Side-chain replacements in a minibinder against a putative major tail protein

The target is a putative major tail protein from an unclassified Caudoviricetes virus, possibly a single domain of it.

Target sequence: MADCNAIKNATLGAGTIFRVSYDCGETFEEVEGMTGVGVIGEMSESVETTSIKDRTRTYIPSIKTPASKTFTGNHRPEIAAQAKFIAAADANQSVIIQIDLPTNPITRATAGYALLGHQINEPTPDGAITFTINAQGSGPTKKEYIPVIAVTGITVSPTTLTGAPGATGELTFTITPATATNKKIQLFSEDPASVGISAHPTDPLKAIVTYVRDTTTPVNVSATTEDGFFKAVAAVTVDTP

Starting binder sequence: SEEYYEYAYELYKERAKDYGLDEFGKENPEEVNFFLAEFLSDFFQNYSEENFEEDLEEALEEFLEEMYEQKLKFLAAQ

In silico complex, binder last:
Amino acid sequence: MADCNAIKNATLGAGTIFRVSYDCGETFEEVEGMTGVGVIGEMSESVETTSIKDRTRTYIPSIKTPASKTFTGNHRPEIAAQAKFIAAADANQSVIIQIDLPTNPITRATAGYALLGHQINEPTPDGAITFTINAQGSGPTKKEYIPVIAVTGITVSPTTLTGAPGATGELTFTITPATATNKKIQLFSEDPASVGISAHPTDPLKAIVTYVRDTTTPVNVSATTEDGFFKAVAAVTVDTP
Amino acid sequence: SEEYYEYAYELYKERAKDYGLDEFGKENPEEVNFFLAEFLSDFFQNYSEENFEEDLEEALEEFLEEMYEQKLKFLAAQ
Repeated sequence: MADCNAIKNATLGAGTIFRVSYDCGETFEEVEGMTGVGVIGEMSESVETTSIKDRTRTYIPSIKTPASKTFTGNHRPEIAAQAKFIAAADANQSVIIQIDLPTNPITRATAGYALLGHQINEPTPDGAITFTINAQGSGPTKKEYIPVIAVTGITVSPTTLTGAPGATGELTFTITPATATNKKIQLFSEDPASVGISAHPTDPLKAIVTYVRDTTTPVNVSATTEDGFFKAVAAVTVDTP
Repeated sequence: SEEYYEYAYELYKERAKDYGLDEFGKENPEEVNFFLAEFLSDFFQNYSEENFEEDLEEALEEFLEEMYEQKLKFLAAQ
């Protein structure tokens, strides 16, 4: 599998992080759903070239070279970062793209590109709708090797919340060490009909707790780290005064 | 063409053994596959069929030397 993909493109495996900077490398935004870098575009074929055994026949076929890179992803129009990337491609914007490969140490490949539009591809056999952004590279790829720093724990503050139906509360999660490479968390409520939990709009280590209806015993809400499955739990009470 | 890509990939696999990149790639497939795909794409954008084998030999040797240096730096960073 990997050998065939190496000939045609680089498939971005699980653990790959694709980031785009629209401000010359000052800030980067992760774009979820990216699945591949097509470093080989479609090649036009010579109408006169039929096989290698005609090696004594010497003529130059017409080869049309597409854009030097393509970036492919699963089309998820609800993802704001993806919509922004597609819009930038349609505007022919220059960006810096940073890809963290899931190696140990992590290999970070960074390069500049002039984006050359997008297209929505035909559905794959598994029913996925994908998109492709064409791009022209503007220099060599920079490589950095980033140590993998594992999560060893997570805590939450406060560990208890109380509120009335219709109000909200806030939880803050702290991952140990603060320099951990993968700080992604998954949120959970034991009883979402009584206590809702959702991601904070601007801080991925915070959560919004929604007090929906009175609880008879405290409802546990939690965050679980993607790296190592460490869990922090807070107890939530909803009480009409 | 598909035939030229297959030839280049087979030549890479043969030559990569001299650099230990075949074993390195088994343990670090993303590191090798990503940069090999970049190399093949860049080579096939502007290649000449008349000089294909000579141009490939030259470009591949340069790529393999760069990958060897990258392997050494990657391993040193562990």

Every structure here is computed, and every outcome rests on a prediction about the interface rather than a measured affinity.

The first mutant changes the binder's phenylalanine 35 to methionine, and its predicted affinity is far below that of the starting design, our reference. Phe35, in the binder's third helix, lies against Thr107, Ala109 and Lys143 on the target's strands. With methionine, no reliable binding mode emerges. Both side chains are hydrophobic, so the site probably depends on the flat, rigid shape of the ring.

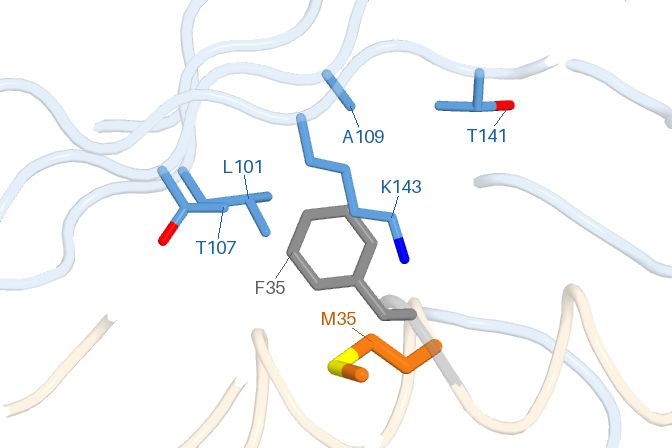
Phenylalanine 35 to methionine near the target's Thr107, Ala109 and Lys143, with the old side chain gray, the new one orange and target residues blue. Only one of the repeated predictions is pictured each time, with dashes for its possible hydrogen bonds; the description keeps to bonds found in a majority of the models.

With glutamate 30 changed to leucine, the modelled interaction is badly undermined. Binder Glu30, also in the third helix, hydrogen-bonds to the target's backbone at Gly13 and rests against Pro102. The leucine mutant cannot be placed with confidence. This spot beside the target's loops may prefer a flexible, acidic side chain to a branched hydrocarbon.

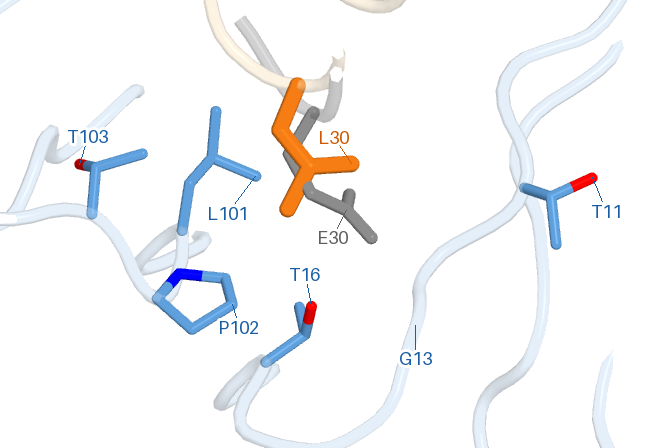
Glutamate 30 to leucine, with the target's Gly13, Leu101 and Pro102.

Changing tyrosine 47 to asparagine is predicted to make a much poorer binder than the reference. Tyr47 sits in a binder loop and has no consistent contact with the target, yet the mutant has no dependable docking position. The contacts do not explain this, although the ring might help hold the binder's own fold.

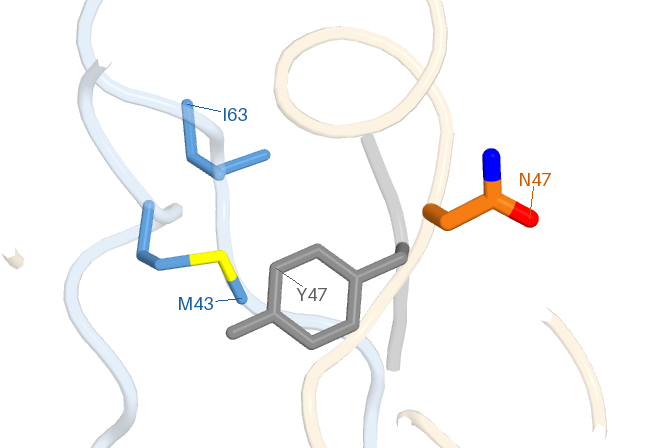
Tyrosine 47 to asparagine, with the target's Met43 and Ile63.

The glutamine 70 to phenylalanine mutant is expected to associate far less readily. Gln70, in the binder's fourth helix, lies along the target's Lys143 and hydrogen-bonds to it. Phenylalanine brings a bulky ring and no polar group, and the model of the complex becomes uncertain. I would infer that this position needs a slimmer side chain able to accept a hydrogen bond.

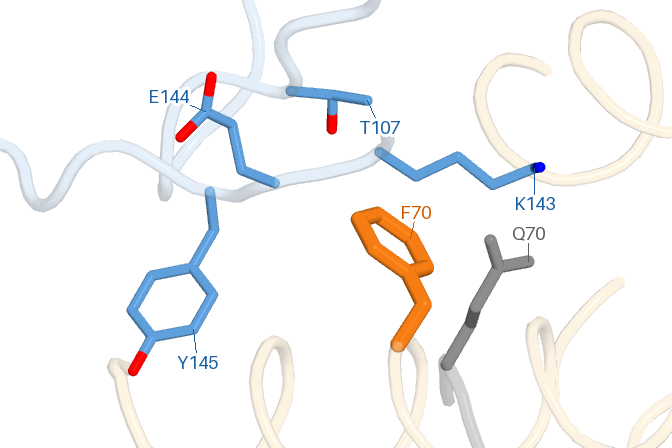
Glutamine 70 to phenylalanine, with the target's Lys143 and Tyr145.

For phenylalanine 35 to glutamine, predicted affinity is again much lower than the reference's. A flexible amide takes the place of the ring that covers the target's Thr107, Ala109 and Lys143, and no convincing complex results. Glutamine gives up hydrophobic character as well as shape, which fits the idea that this patch favors a flat, nonpolar partner.

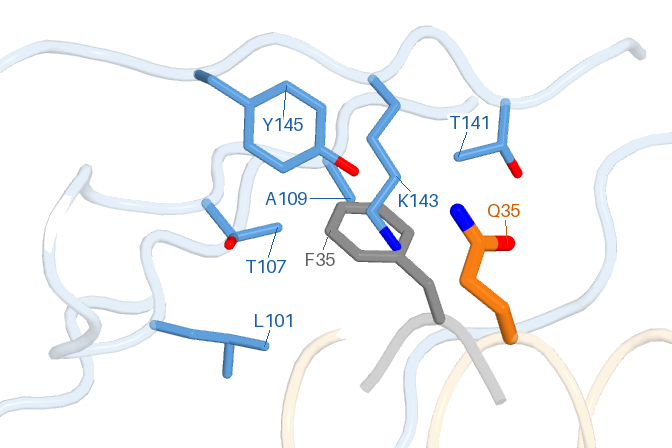
Phenylalanine 35 to glutamine, with the target's Thr107, Ala109 and Lys143.

When phenylalanine 35 goes to tyrosine, the computed interaction is severely weakened. Tyrosine keeps the ring and adds only a hydroxyl, but even this leaves the binder without a trustworthy placement. Aromatic character alone is evidently insufficient. Against the target's Thr107 and Ala109, the hydroxyl may lack either room or a hydrogen-bonding partner.

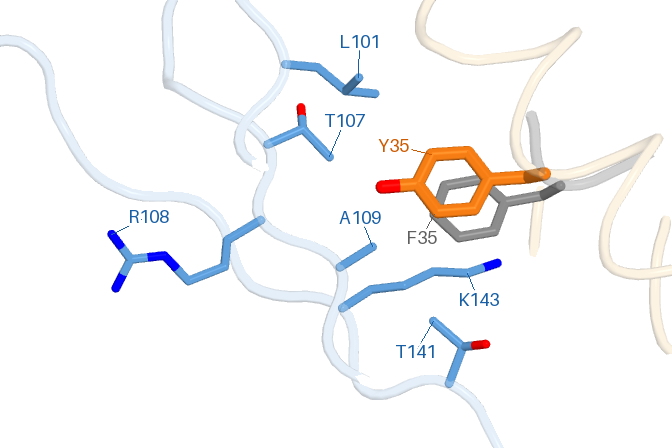
Phenylalanine 35 to tyrosine, with the target's Leu101, Thr107, Ala109 and Lys143.

Against the reference, glutamate 3 to threonine is predicted to give a far weaker binder. Glu3, near the start of the binder's first helix, makes no lasting contact with the target, and the mutant has no well-defined binding mode. No lost contact accounts for this. Threonine is less suited to a helix than glutamate, but that explanation is only a guess.

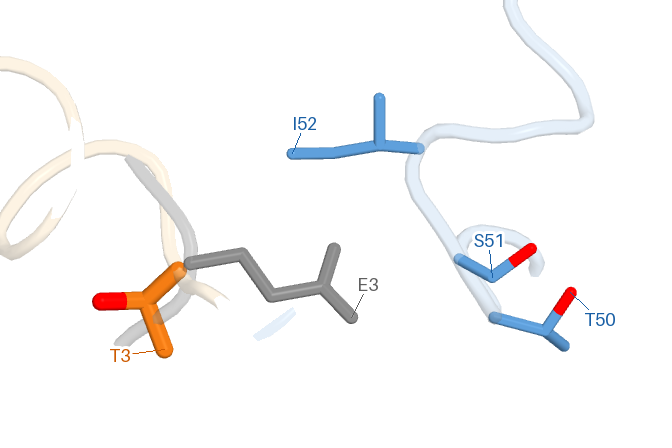
Glutamate 3 to threonine, laid onto the reference's pose, with the target's Thr50, Ser51 and Ile52.

The mutant with glutamate 2 changed to arginine is modelled as engaging the target much less readily. Binder Glu2 forms a salt bridge with Lys8 in a target helix. Arginine reverses the charge, and the complex can no longer be modelled reliably. Putting a positive group where it would face lysine is a plausible cause.

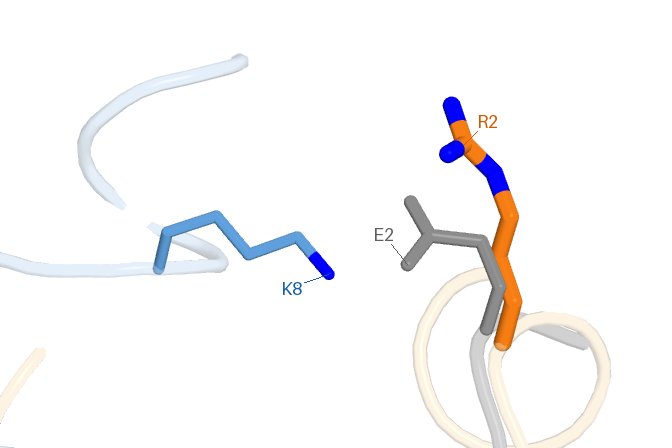
Glutamate 2 to arginine, laid onto the reference's pose, with the target's Lys8.

With glutamate 38 changed to aspartate, expected affinity is far lower. Glu38 extends from the binder's third helix to lie against the target's Lys69 and hydrogen-bond to Thr141. Aspartate keeps the charge but is one methylene shorter, and this mutant finds no secure position. Reach seems to matter here, since the shorter acid may fall short of Thr141.

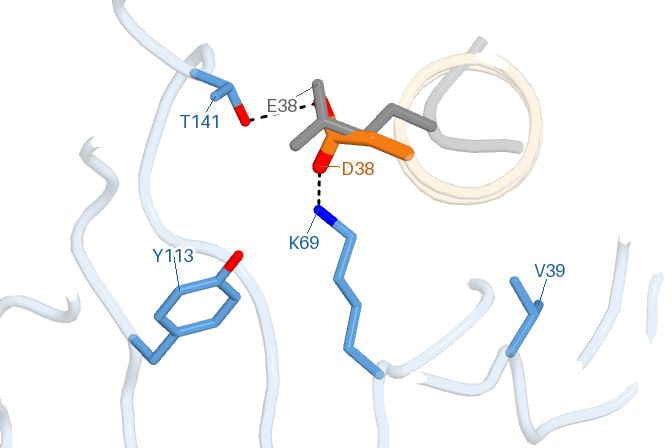
Glutamate 38 to aspartate, with the target's Lys69 and Thr141.

Changing alanine 37 to serine weakens the predicted interaction. Binder Ala37 nestles against the target's Asn9 and Ala10, whereas serine hydrogen-bonds to the backbone of Lys8. The binder shifts, and its Glu30 loses the bond to the target's Gly13. The new polar contact apparently does not pay for the rearrangement and the lost packing of a small nonpolar group.

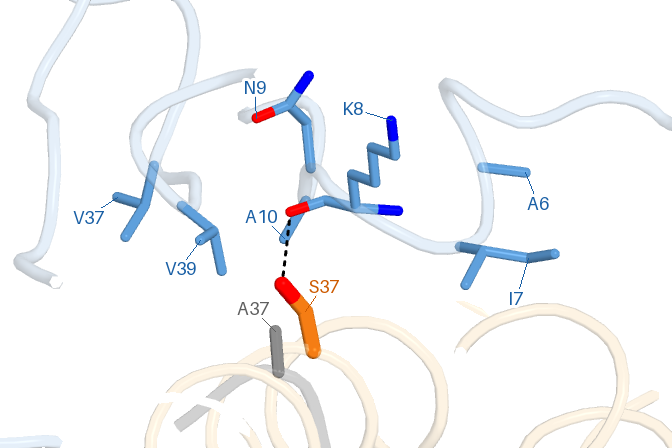
Alanine 37 to serine, with the target's Lys8, Asn9 and Ala10.

Serine 41 to leucine is expected to leave a much poorer binder. Ser41, further along the binder's third helix, fits against the target's Val39 and Ile40 and hydrogen-bonds to the Ile40 backbone. Those hydrophobic neighbors might seem to invite leucine, but the mutant gives no credible complex. The helix probably runs too close to the target for the extra bulk, and leucine has no hydroxyl to offer.

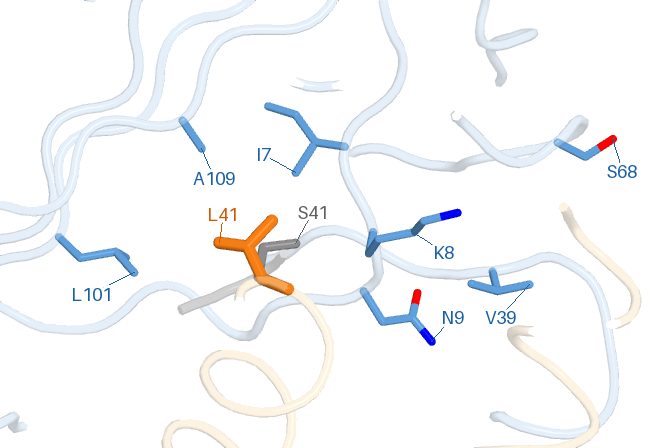
Serine 41 to leucine, with the target's Val39 and Ser68 among the surrounding residues.

The glutamine 70 to glutamate mutant is predicted to associate more readily than the reference. The binder's glutamine both touches and hydrogen-bonds to the target's Lys143. Glutamate still lies along that lysine, but in a shifted pose it hydrogen-bonds to Tyr145, with a backbone hydrogen bond to that residue as well. The gain plausibly comes from anchoring to this tyrosine with a side chain of unchanged size. A negative charge may also suit the neighborhood, though Glu70 shows no salt bridge to Lys143. This replacement is kept, and the mutant becomes the reference.

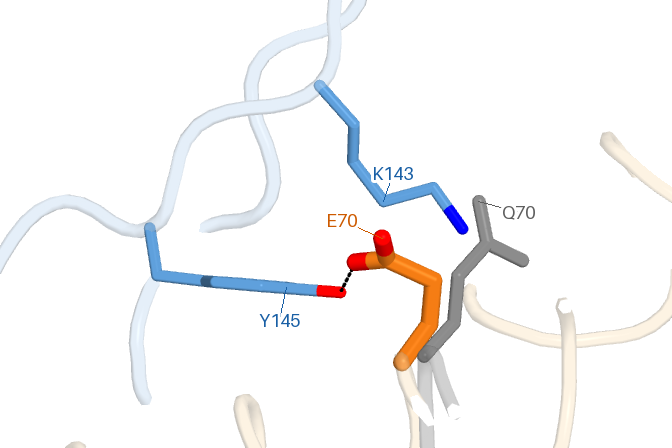
Glutamine 70 to glutamate, with the target's Lys143 and Tyr145.

On this background, glutamate 30 to tyrosine has much lower predicted affinity. In the new reference, binder Glu30 simply rests on the target's Pro102, without the bond to Gly13. Tyrosine keeps the proline contact and adds Thr103, while the binder moves. Touching more of the loop does not help, and as with leucine, the loss of a flexible acid may be what counts.

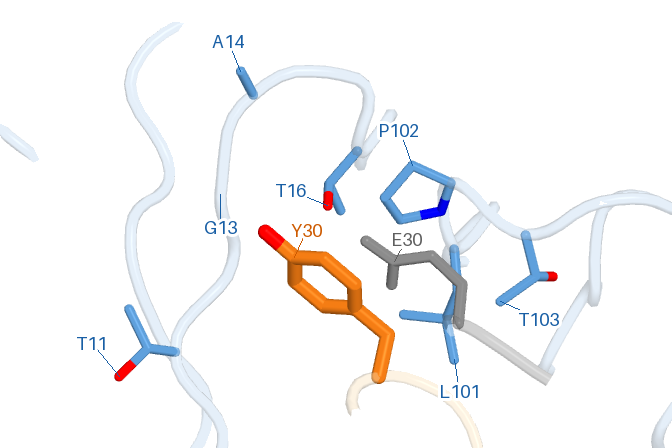
Glutamate 30 to tyrosine, with the target's Pro102 and Thr103.

With glutamate 38 changed to glutamine, the modelled interaction is heavily undermined. The reference's Glu38 hydrogen-bonds to the target's Thr141. Glutamine has the same reach and can form hydrogen bonds too, yet the mutant's placement is unresolved. Taken with the aspartate result, this suggests that the position needs negative charge as well as length, perhaps because the target's Lys69 is nearby.

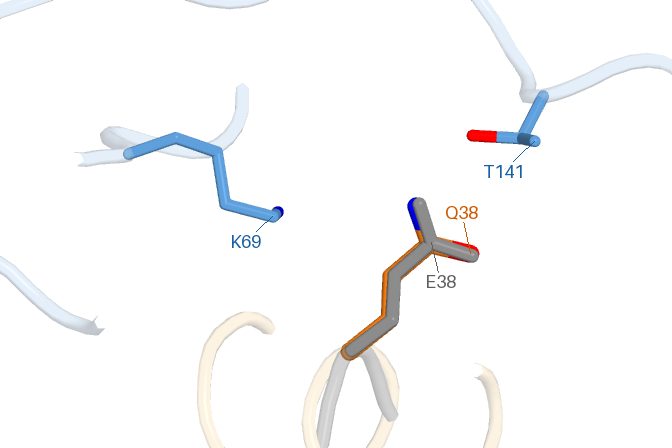
Glutamate 38 to glutamine, laid onto the reference's pose, with the target's Lys69 and Thr141.

Relative to the reference, glutamate 30 to histidine is predicted to make a far poorer binder. Histidine touches the target's Leu101 as well as Pro102, and the pose changes. Binder Glu31 gains packing on the target's Thr107 but loses its hydrogen bond to Tyr145. Meanwhile binder Ala37 meets the target's Asn9, and Ser41 bonds to the backbone of Ser68. These additions do not rescue the mutant. Leucine, tyrosine and histidine all remove the charge and add bulk near the backbone, and either could be responsible.

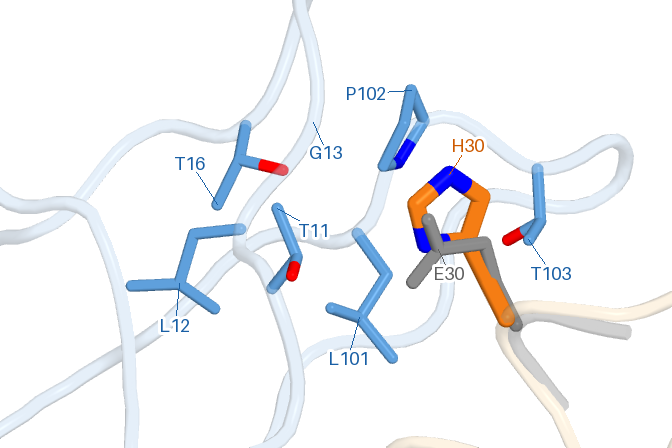
Glutamate 30 to histidine, with the target's Leu101, Pro102 and Thr103.

The phenylalanine 34 to methionine mutant is expected to associate much less readily. Binder Phe34 sits in a hydrophobic patch formed by the target's Ala10, Ile99 and Leu101. With methionine there, no firm binding mode is found. As at position 35, a flexible nonpolar chain seems unable to fill the space as a rigid ring does.

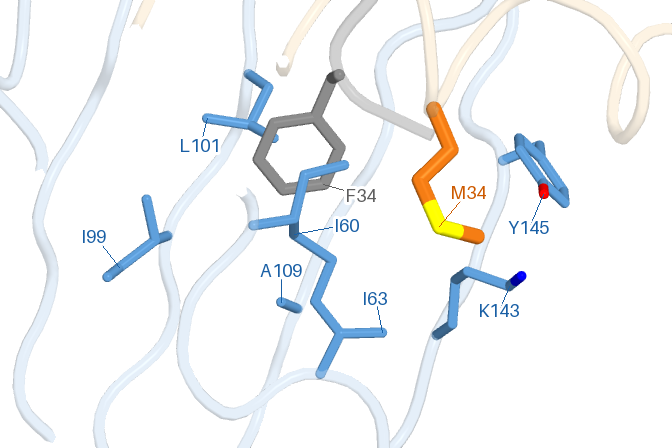
Phenylalanine 34 to methionine, with the target's Ile99, Leu101 and Ala109.

Glutamate 38 to aspartate, now made alongside Glu70, has lower predicted affinity than the reference. This time there is a complex to inspect, and the aspartate trades the hydrogen bond to the target's Thr141 for a salt bridge with Lys69. The binder shifts, its Glu31 settling against the target's Thr107 and losing the bond to Tyr145. The loss is milder than on the starting background, but a salt bridge alone does not appear to make up for glutamate's reach.

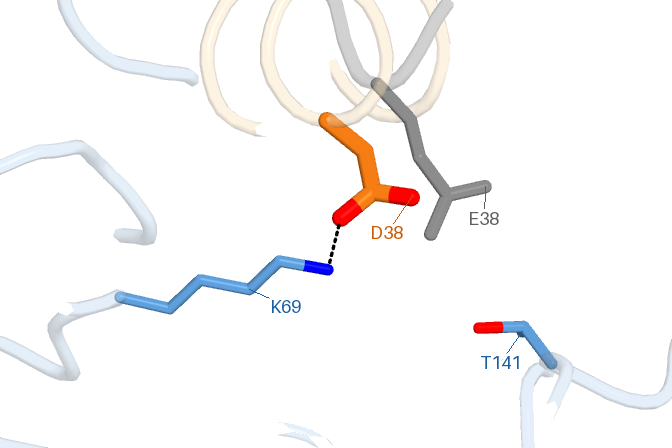
Glutamate 38 to aspartate in the Glu70 background, with the target's Lys69 and Thr141.

Changing glutamate 31 to methionine reinforces the predicted interaction. Binder Glu31 hydrogen-bonds to the target's Thr107 and Tyr145 and forms a salt bridge with Lys143. Methionine gives up all of these and instead packs against Thr107 and Tyr145. As the pose adjusts, binder Glu70 and Ala77 also close onto Tyr145, and Glu6 meets the target's Cys4. Binder Tyr5 loses its hydrogen bonds to the backbone of Ile7 and Lys8, and Phe35 leaves Leu101. Burying a carboxylate costs hydration, so a nonpolar cluster around the tyrosine ring may be worth more than the polar contacts it displaces. This replacement is kept.

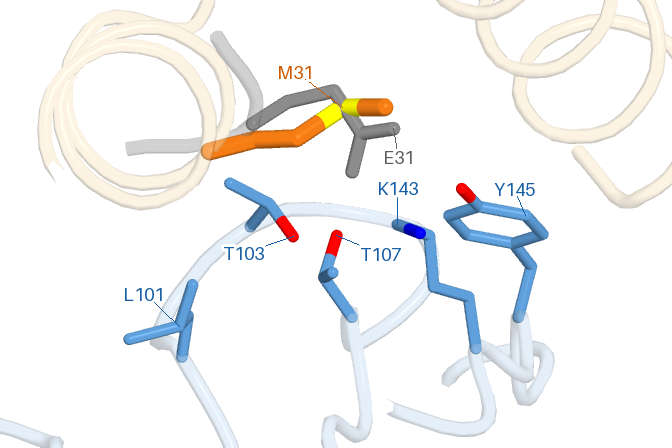
Glutamate 31 to methionine, with the target's Thr107, Lys143 and Tyr145.

The best design carries glutamine 70 to glutamate and glutamate 31 to methionine. Its interface is modelled with confidence, and it is predicted to bind far better than the starting design.

Final binder sequence: SEEYYEYAYELYKERAKDYGLDEFGKENPEMVNFFLAEFLSDFFQNYSEENFEEDLEEALEEFLEEMYEEKLKFLAAQ

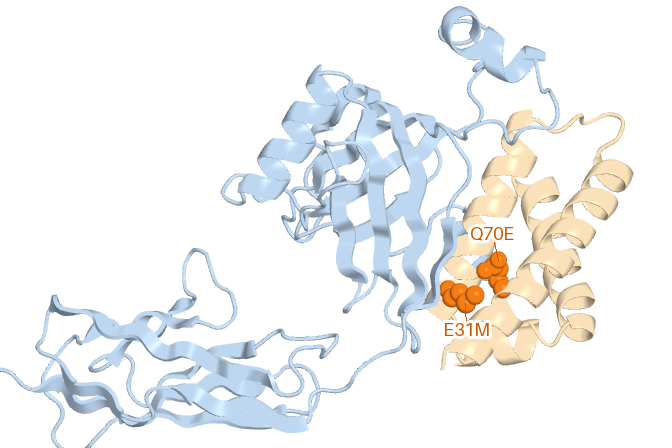
The whole final complex, with the target pale blue, the binder pale orange and the side chains that differ from the start as orange spheres.

For this target, the predictions favor a hydrophobic core on the binder's third helix. Phenylalanine is preferred both at 34, against the target's Ala10, Ile99, Leu101 and Ala109, and at 35, against Thr107, Ala109 and Lys143. Methionine at 31 extends that core to the target's Tyr145, where the fourth helix adds a hydrogen bond from Glu70 and packing from Lys73, Phe74 and Ala77. Those last three were never varied, so their roles are read from the model alone.

Around the core, the predictions favor glutamate at binder position 38, long and charged enough to engage both Lys69 and Thr141 of the target in the final complex, and glutamate at 30, beside the target's Pro102. Small residues suit the close approaches, with alanine at 37 and serine at 41. They argue against flexible or polar substitutes for the phenylalanines, bulky uncharged residues at 30, 41 or 70, a hydroxyl at 37, a shorter or neutral side chain at 38, and a positive charge at 2. Binder Glu3 and Tyr47 are also best retained, although the contacts do not show why. An added hydrogen bond or salt bridge is no guarantee of better predicted binding when the whole binder shifts with it.